# Swapping side chains on a minibinder for a 4Fe-4S binding domain protein

A loop cysteine marked the site studied here on a 4Fe-4S binding domain protein from Enterocloster. Around it lay hydrophobic patches and scattered charges, faced by the first and third helices of an 89-residue minibinder.

Target sequence: MRQVGLYTEWEICTGCNACQIACKDAHDLPLGVNLLKVRCRETRENGQITVRFQPETCRQCRNAPCARACLAGALFFRADGTVGYRRELCSGCGSCRSACPFGQIYPARPQSGIYRCDGCYERRKRGEEPVCVLACPVNCLRFGARDEREEACP

Starting binder: GKKSKKIRFILYILLAIVNIPLRKIYIIIKKTKKKKKKFIKKILKPLKKLYKIFLFLAKIINKFKKKLRFEEIYELFEEQFKKVIKELN

Here is the predicted structure of the unmutated complex.
């Protein structure tokens, strides 16, 4: 099964944050919680500084540590290669947050549970693109199977 | 509904366009030593003014519709603007 997730043509990304804000609005996230974050990455080589902007979110890991850590079965693997979440089964234990090596799981307060990127599953079922893909003014985002063979998760 | 969802996307795209100049200025500052920093400071002042006017208008729209997260958009802009100012010092 191919790795599915959000992929960025980072050379094109302007770092405008439209995707981040659209995601926050669509998921009704509280202040301080962002499921997609635009990271500014700086590298220095031979006195030259390269600055890149890269949207980052849940990687929809094929062998997701968060789903393996969830003893309640609230996090599960979907047939389309994404990770699903059943809030009604969530005990609020936080094991998934500790297990995610990318820090992409956030506690939901005051309710028990978590916030996590679900790949905009309900939209994709209707044949619609994730909101972050639609919001990008330079069309640098794509959600789907990775063209490269690299794993996103350890 | 559906119409308010489309309006929100349009507003997010418009606000993204304002943020792009800030991101480009940040790149220039990180690559530029001393010579251009004085010039960059001159262009930041009108950009901040324009952004504040844009946010003020957006807040008026949000007051009547309650469908836009302009407070969070404003905080994101201020965070980016502070980063630019810090690099100029």
């Amino acid at each position: 099964m191919r790795q599915v997730g959000l992929y960025t043509e980072w050379e094109i990304c302007t770092g405008c944050n439209a995707c981040q804000i659209a995601c926050k609005d669509a998921h009704d996230l509280p202040l301080g919680v962002n499921l997609l974050k635009v990271r500014c990455r700086e590298t220095r080589e031979n006195g030259q500084i390269t600055v890149r902007f890269q949207p980052e979110t849940c990687r929809q890991c094929r062998n997701a540590p968060c789903a393996r850590a969830c003893l309640a079965g609230a996090l599960f693997f979907r047939a389309d290669g994404t990770v699903g979440y059943r809030r009604e089964l969530c005990s609020g234990c936080g094991s998934c947050r500790s297990a995610c090596p990318f820090g992409q799981i956030y506690p939901a307060r005051p309710q028990s549970g978590i916030y996590r990127c679900d790949g905009c599953y309900e939209r994709r079922k209707r044949g619609e693109e994730p909101v972050c893909v639609l919001a990008c003014p330079v069309n640098c985002l794509r959600f789907g199977a990775r063209d490269e063979r690299e794993e996103a998760c350890p | 509904g559906k119409k308010s969802k489309k309006i929100r996307f349009i507003l997010y795209i418009l606000l993204a366009i304002v943020n792009i100049p800030l991101r480009k200025i940040y790149i220039i500052i990180k690559k530029t030593k001393k010579k251009k920093k004085k010039f960059i400071k001159k262009i930041l002042k009108p950009l901040k003014k324009l952004y504040k006017i844009f946010l003020f208008l957006a807040k008026i729209i949000n007051k009547f519709k309650k469908k836009l997260r302009f407070e969070e958009i404003y905080e994101l802009f201020e965070e980016q603007f502070k980063k630019v100012i810090k690099e100029l010092n």

All structures and outcomes were computed, and none was confirmed by experiment. Each design swapped residues in the best binder so far, called the parent, and was compared with it.

## Design 1

Swapping arginine 69 to tyrosine made predicted affinity much higher. On the binder's third helix, the arginine had lain against target Asp25 and formed a salt bridge with Asp28. Tyrosine gave up that bridge but kept a hydrogen bond to the backbone of target Leu29, and it rested on Lys24, Asp25 and Leu31. A broad ring probably suited the leucine and the lysine's hydrocarbon stem. This design became the parent.

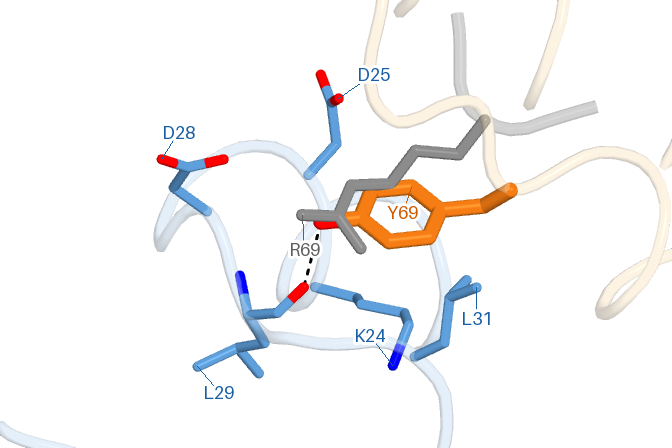
Binder arginine 69 (old, gray) to tyrosine (new, orange), with target Lys24, Asp25, Asp28, Leu29 and Leu31 in blue. These views use one predicted model apiece and draw its polar contacts as dashes; some don't hold up in repeat predictions, and the text doesn't count them.

## Design 2

With glutamate 72 changed to asparagine, computed binding went down sharply. The third-helix glutamate had paired with target Lys24, touched Leu31 and hydrogen-bonded to the Gly32 backbone. A shorter, neutral residue could not supply that salt bridge, though the complex was too uncertainly placed to show its contacts.

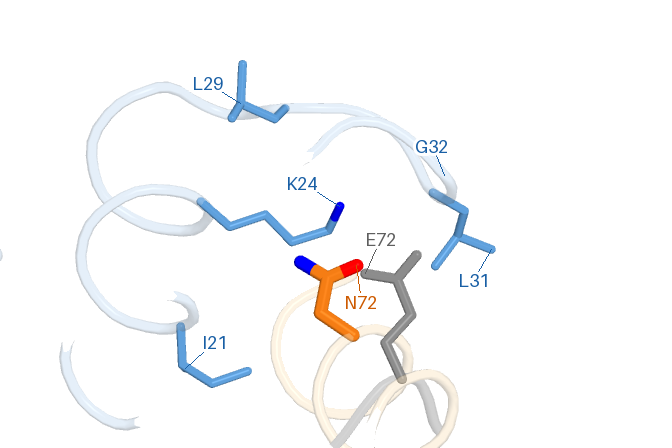
Glutamate 72 to asparagine, near target Lys24, Leu31 and Gly32.

## Design 3

Changing leucine 76 to tyrosine was predicted to be very harmful. Farther along the third helix, leucine had fitted against target Asn17 and Ile21, whereas tyrosine only grazed Asn17. The long, rigid ring may not have fitted the space.

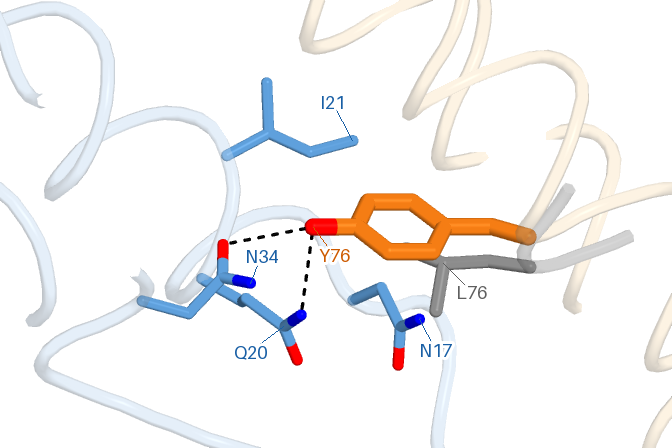
Leucine 76 to tyrosine, beside target Asn17 and Ile21.

## Design 4

The swap of arginine 8 to tyrosine underperformed badly in silico. Arginine had reached from the first helix to form a salt bridge with target Asp25, and tyrosine found no lasting partner. The acid apparently called for a positive charge here.

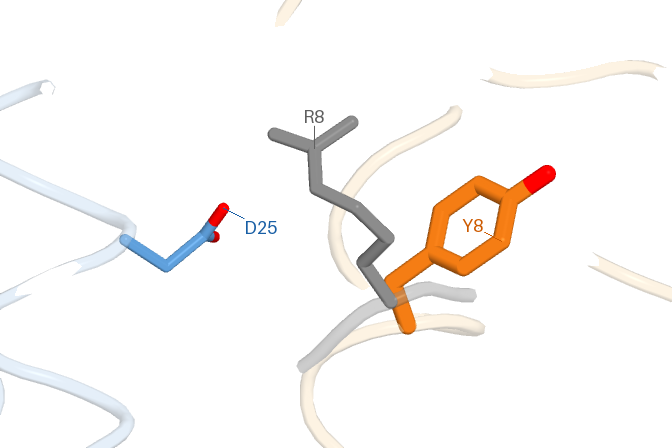
Arginine 8 to tyrosine, with target Asp25.

## Design 5

Together, alanine 16 to isoleucine and isoleucine 27 to tyrosine were computed to be highly unfavorable. On the first helix, the alanine had nestled against target Cys16 and Ala18, and the isoleucine against Val51 and Phe53. No reliable arrangement emerged. Either larger residue could have crowded the interface.

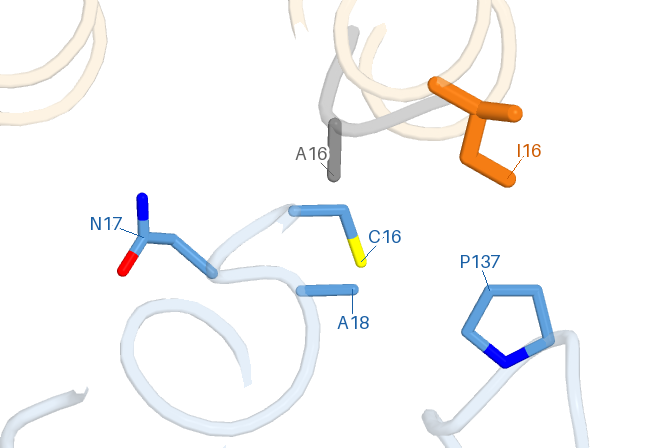
Alanine 16 to isoleucine, near target Cys16 and Ala18.

## Design 6

Predicted affinity was far lower after swapping phenylalanine 9 to tyrosine and leucine 76 to asparagine. The first-helix phenylalanine had covered target Ala22, Leu134 and Ala135, while the leucine met Asn17 and Ile21. Both swaps brought polar groups to largely hydrophobic contacts, but the model could not settle on a complex, and their effects were inseparable.

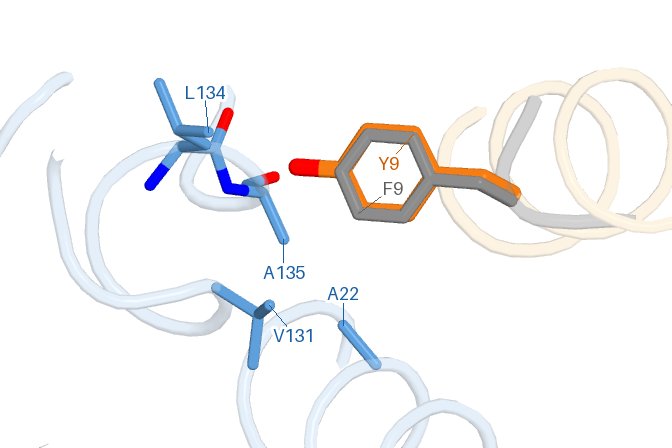
Phenylalanine 9 to tyrosine, near target Ala22, Leu134 and Ala135.

## Design 7

A design combining isoleucine 27 to valine with isoleucine 73 to tyrosine outperformed the parent in silico. Valine preserved the contacts with target Val51 and Phe53. On the third helix, Ile73 had touched only target Ile21, while tyrosine also reached Asn17 and hydrogen-bonded to the Cys16 backbone. The wider coverage was a plausible cause, although neither swap was tested alone. Both were carried forward.

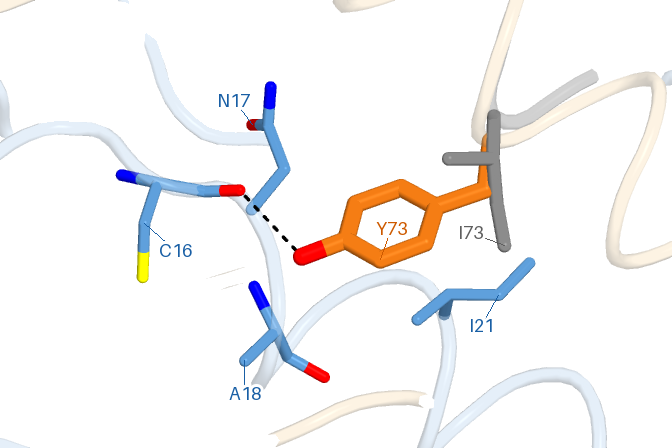
Isoleucine 73 to tyrosine, among target Cys16, Asn17 and Ile21.

## Design 8

Computed binding went down on changing tyrosine 69 to glutamine. The ring's packing on target Lys24, Asp25 and Leu31 dwindled to glancing contact, and its bond to the Leu29 backbone disappeared. The flexible amide seemed to offer too little surface.

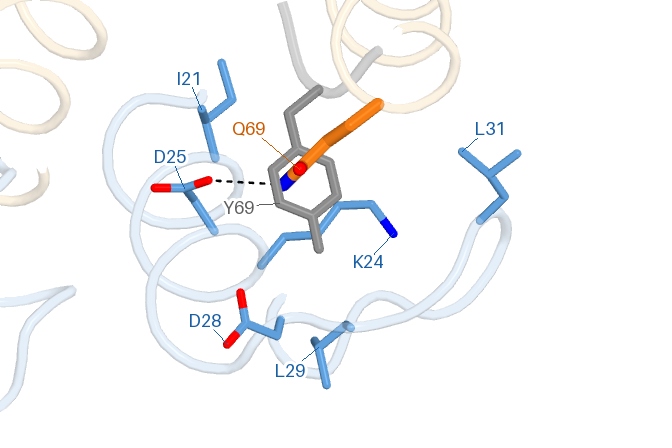
Tyrosine 69 to glutamine, with target Lys24, Asp25, Leu29 and Leu31.

## Design 9

Pairing leucine 68 to isoleucine with tyrosine 69 to histidine was predicted to be strongly harmful. These third-helix neighbors had both leaned on target Leu31. Isoleucine lost that contact, and the smaller histidine ring retained only target Lys24. Uncovering Leu31 may have mattered, with either swap contributing.

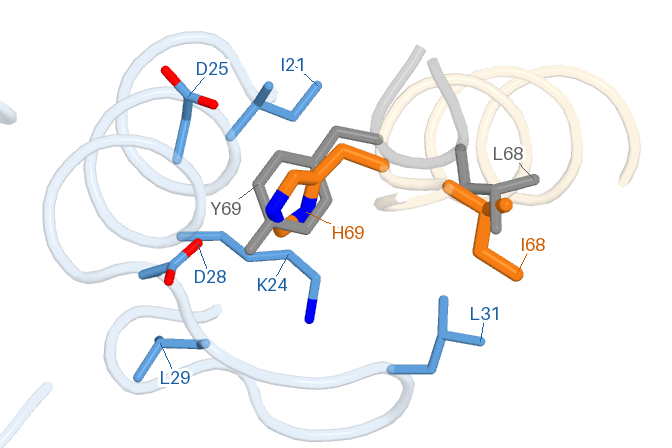
Leucine 68 to isoleucine and tyrosine 69 to histidine, near target Lys24 and Leu31.

## Design 10

Swapping phenylalanine 9 to lysine and tyrosine 12 to phenylalanine left predicted affinity much lower. Lysine made no consistent contact where the ring had covered a hydrophobic patch. One turn along the first helix, Phe12 still met target Ile21 and Asp25 but no longer Ala22, and it lacked the hydroxyl that had bonded to Asp25. Either loss could have been costly.

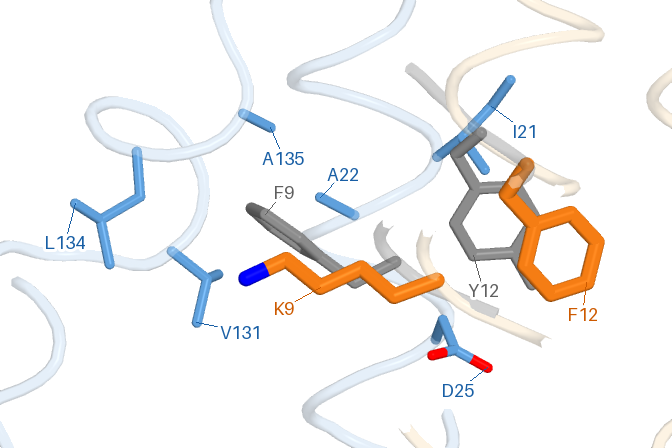
Phenylalanine 9 to lysine and tyrosine 12 to phenylalanine, with target Ile21, Asp25 and Leu134.

## Design 11

Changing lysine 5 to glutamate was computed to be unfavorable. Near the start of the first helix, lysine had had no regular partner, whereas glutamate formed a salt bridge with target Arg123. That gain did not explain the outcome, though binder Tyr69 also slipped off target Leu31.

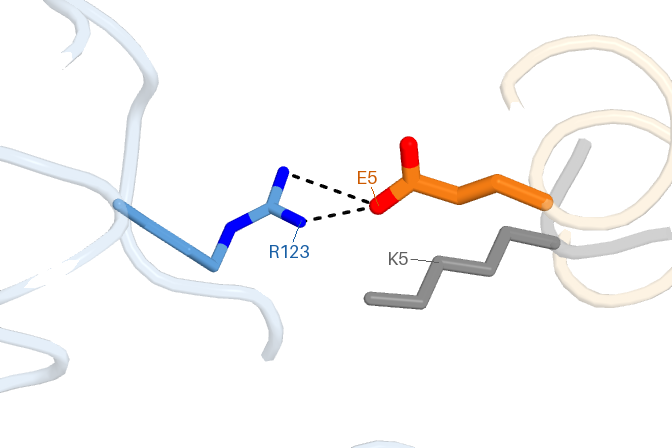
Lysine 5 to glutamate near target Arg123, with the old binder laid onto the new pose.

## Design 12

When tyrosine 73 was swapped to phenylalanine, computed binding went up. The ring stayed against target Asn17 and Ile21 but lost its hydrogen bond to the Cys16 backbone, while binder Arg23 regained one to target Asn17. The ring itself seemed to be what counted, and the hydroxyl may not have repaid the cost of shedding water. This design became the parent.

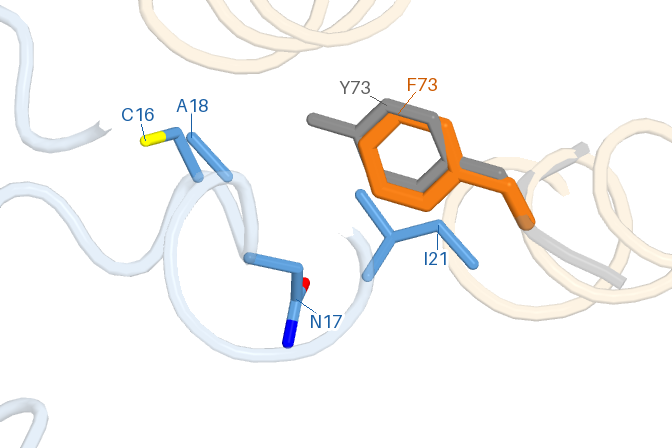
Tyrosine 73 to phenylalanine, among target Cys16, Asn17 and Ile21.

## Design 13

The combination of phenylalanine 9 to isoleucine and tyrosine 69 to arginine greatly underperformed in silico. Isoleucine still touched target Leu134 and Ala135, trading Ala22 for Val131. Arginine restored the salt bridge to target Asp28 but left Leu31 and put a positive charge near Lys24. This agreed with Design 1, although the isoleucine's share remained unknown.

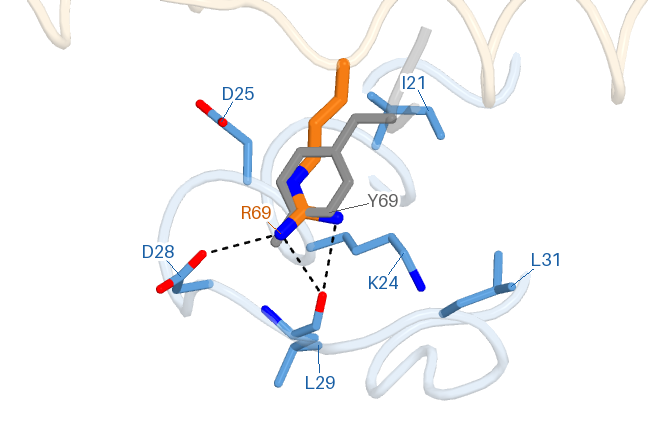
Tyrosine 69 to arginine, with target Lys24, Asp28 and Leu31.

## Design 14

Predicted affinity was lower with phenylalanine 81 changed to histidine. Neither residue made steady contact with the target from this third-helix position. Binder Lys66 lost its salt bridge to target Asp28, but the contacts offered no direct explanation.

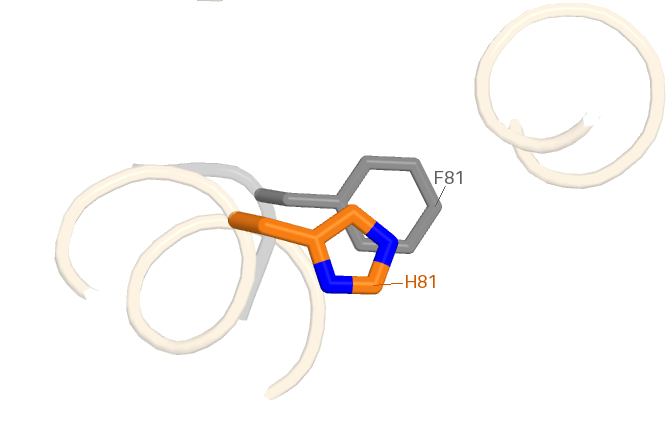
Phenylalanine 81 to histidine, with no target residue close enough to draw.

## Design 15

Swapping isoleucine 20 to serine sent computed binding steeply down. On the first helix, packing against target Thr14 gave way to a hydrogen bond with it. Binder Phe9 also lost target Leu134 and Ala135, and binder Phe73 lost Asn17. The isoleucine's bulk may have helped seat the whole interface.

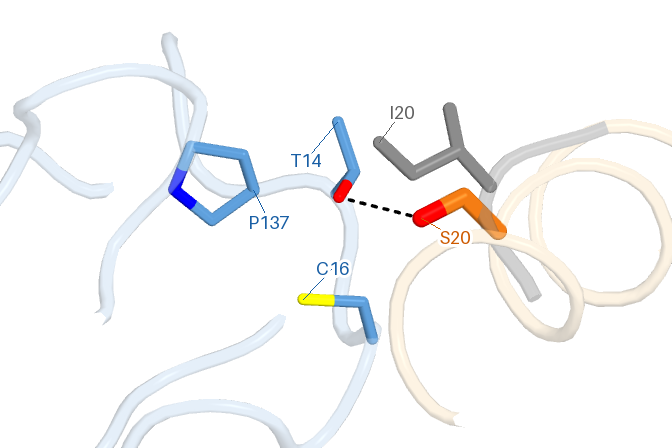
Isoleucine 20 to serine, beside target Thr14.

## Design 16

Isoleucine 17 to lysine, made alongside isoleucine 20 to proline, was computed to be very unfavorable. These first-helix residues had brushed target Pro137 and rested on Thr14, respectively. The new complex could not be placed with confidence. Proline may have disrupted the helix, but the lysine could also have contributed.

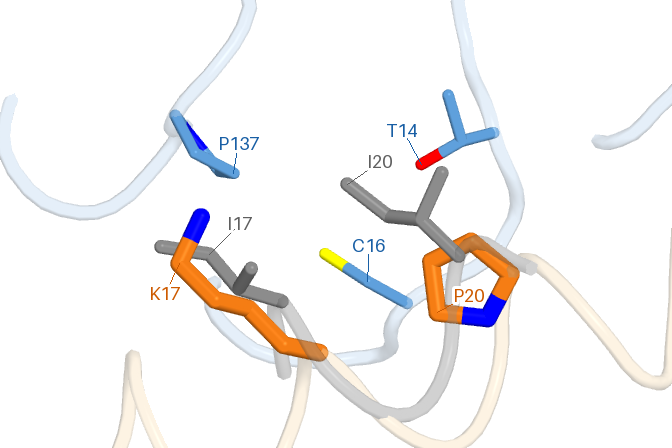
Isoleucine 17 to lysine and isoleucine 20 to proline, near target Thr14 and Pro137.

## Design 17

Changing phenylalanine 9 to histidine and isoleucine 17 to valine was predicted to be decidedly harmful. Histidine did not hold the patch formed by target Ala22, Leu134 and Ala135, and valine lost the faint contact with Pro137. The more polar ring was the likelier cause, though it was not tested alone.

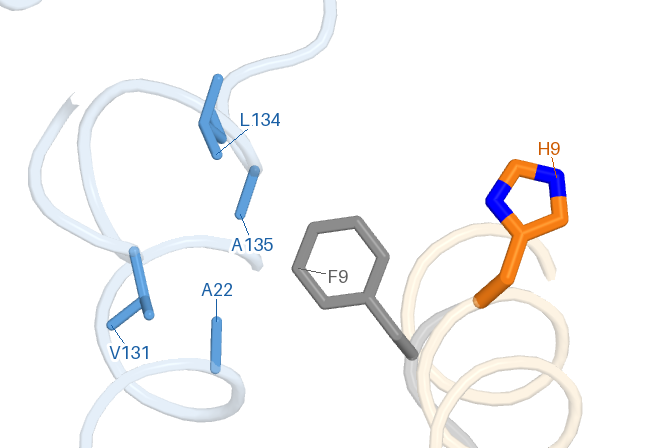
Phenylalanine 9 to histidine, near target Ala22, Leu134 and Ala135.

## Design 18

On its own, phenylalanine 9 to tyrosine made predicted affinity far lower. The ring lost target Leu134 and Ala135 and merely skimmed Ala22, Asp25, Ala26 and Val131. One added hydroxyl was enough, suggesting that the patch had little room for extra length or polarity.

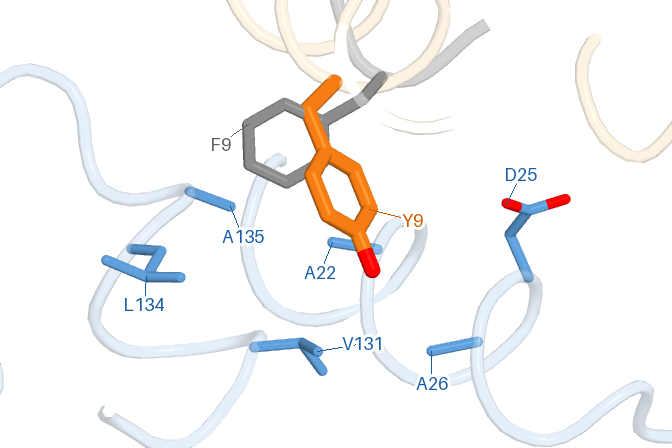
Phenylalanine 9 to tyrosine, with target Ala22, Val131, Leu134 and Ala135.

## The best design and what the predictions favored

Design 12 was the best overall, carrying arginine 69 to tyrosine, isoleucine 27 to valine and isoleucine 73 to phenylalanine. Its interface was modelled with confidence, and its predicted affinity was much higher than that of the starting binder.

Final binder: GKKSKKIRFILYILLAIVNIPLRKIYVIIKKTKKKKKKFIKKILKPLKKLYKIFLFLAKIINKFKKKLYFEEFYELFEEQFKKVIKELN

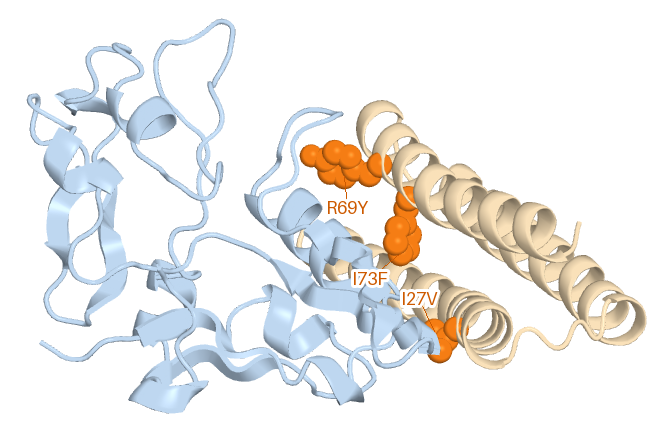
The final complex, with the target pale blue, the binder pale orange and side chains differing from the start as orange spheres.

The predictions favored three aromatic anchors on the binder: Phe9 on target Ala22, Leu134 and Ala135, Tyr69 across target Lys24, Asp25 and Leu31, and Phe73 on target Asn17 and Ile21. Aliphatic side chains suited binder positions 20 and 76, with Ile20 on target Thr14 and Leu76 on Asn17. The favored charges were binder Arg8 opposite target Asp25 and binder Glu72 opposite target Lys24. Binder Ala16, Val27, Leu68 and the hydrogen-bonding Tyr12 also lined the interface, but were only changed in paired swaps.

The predictions argued against polar groups at binder positions 9 and 20, tyrosine at 76, giving up the tyrosine at 69, neutralizing 8 or 72, and replacing Phe81 with histidine. On this target, a new hydrogen bond or salt bridge did not make up for lost packing in the computed outcomes.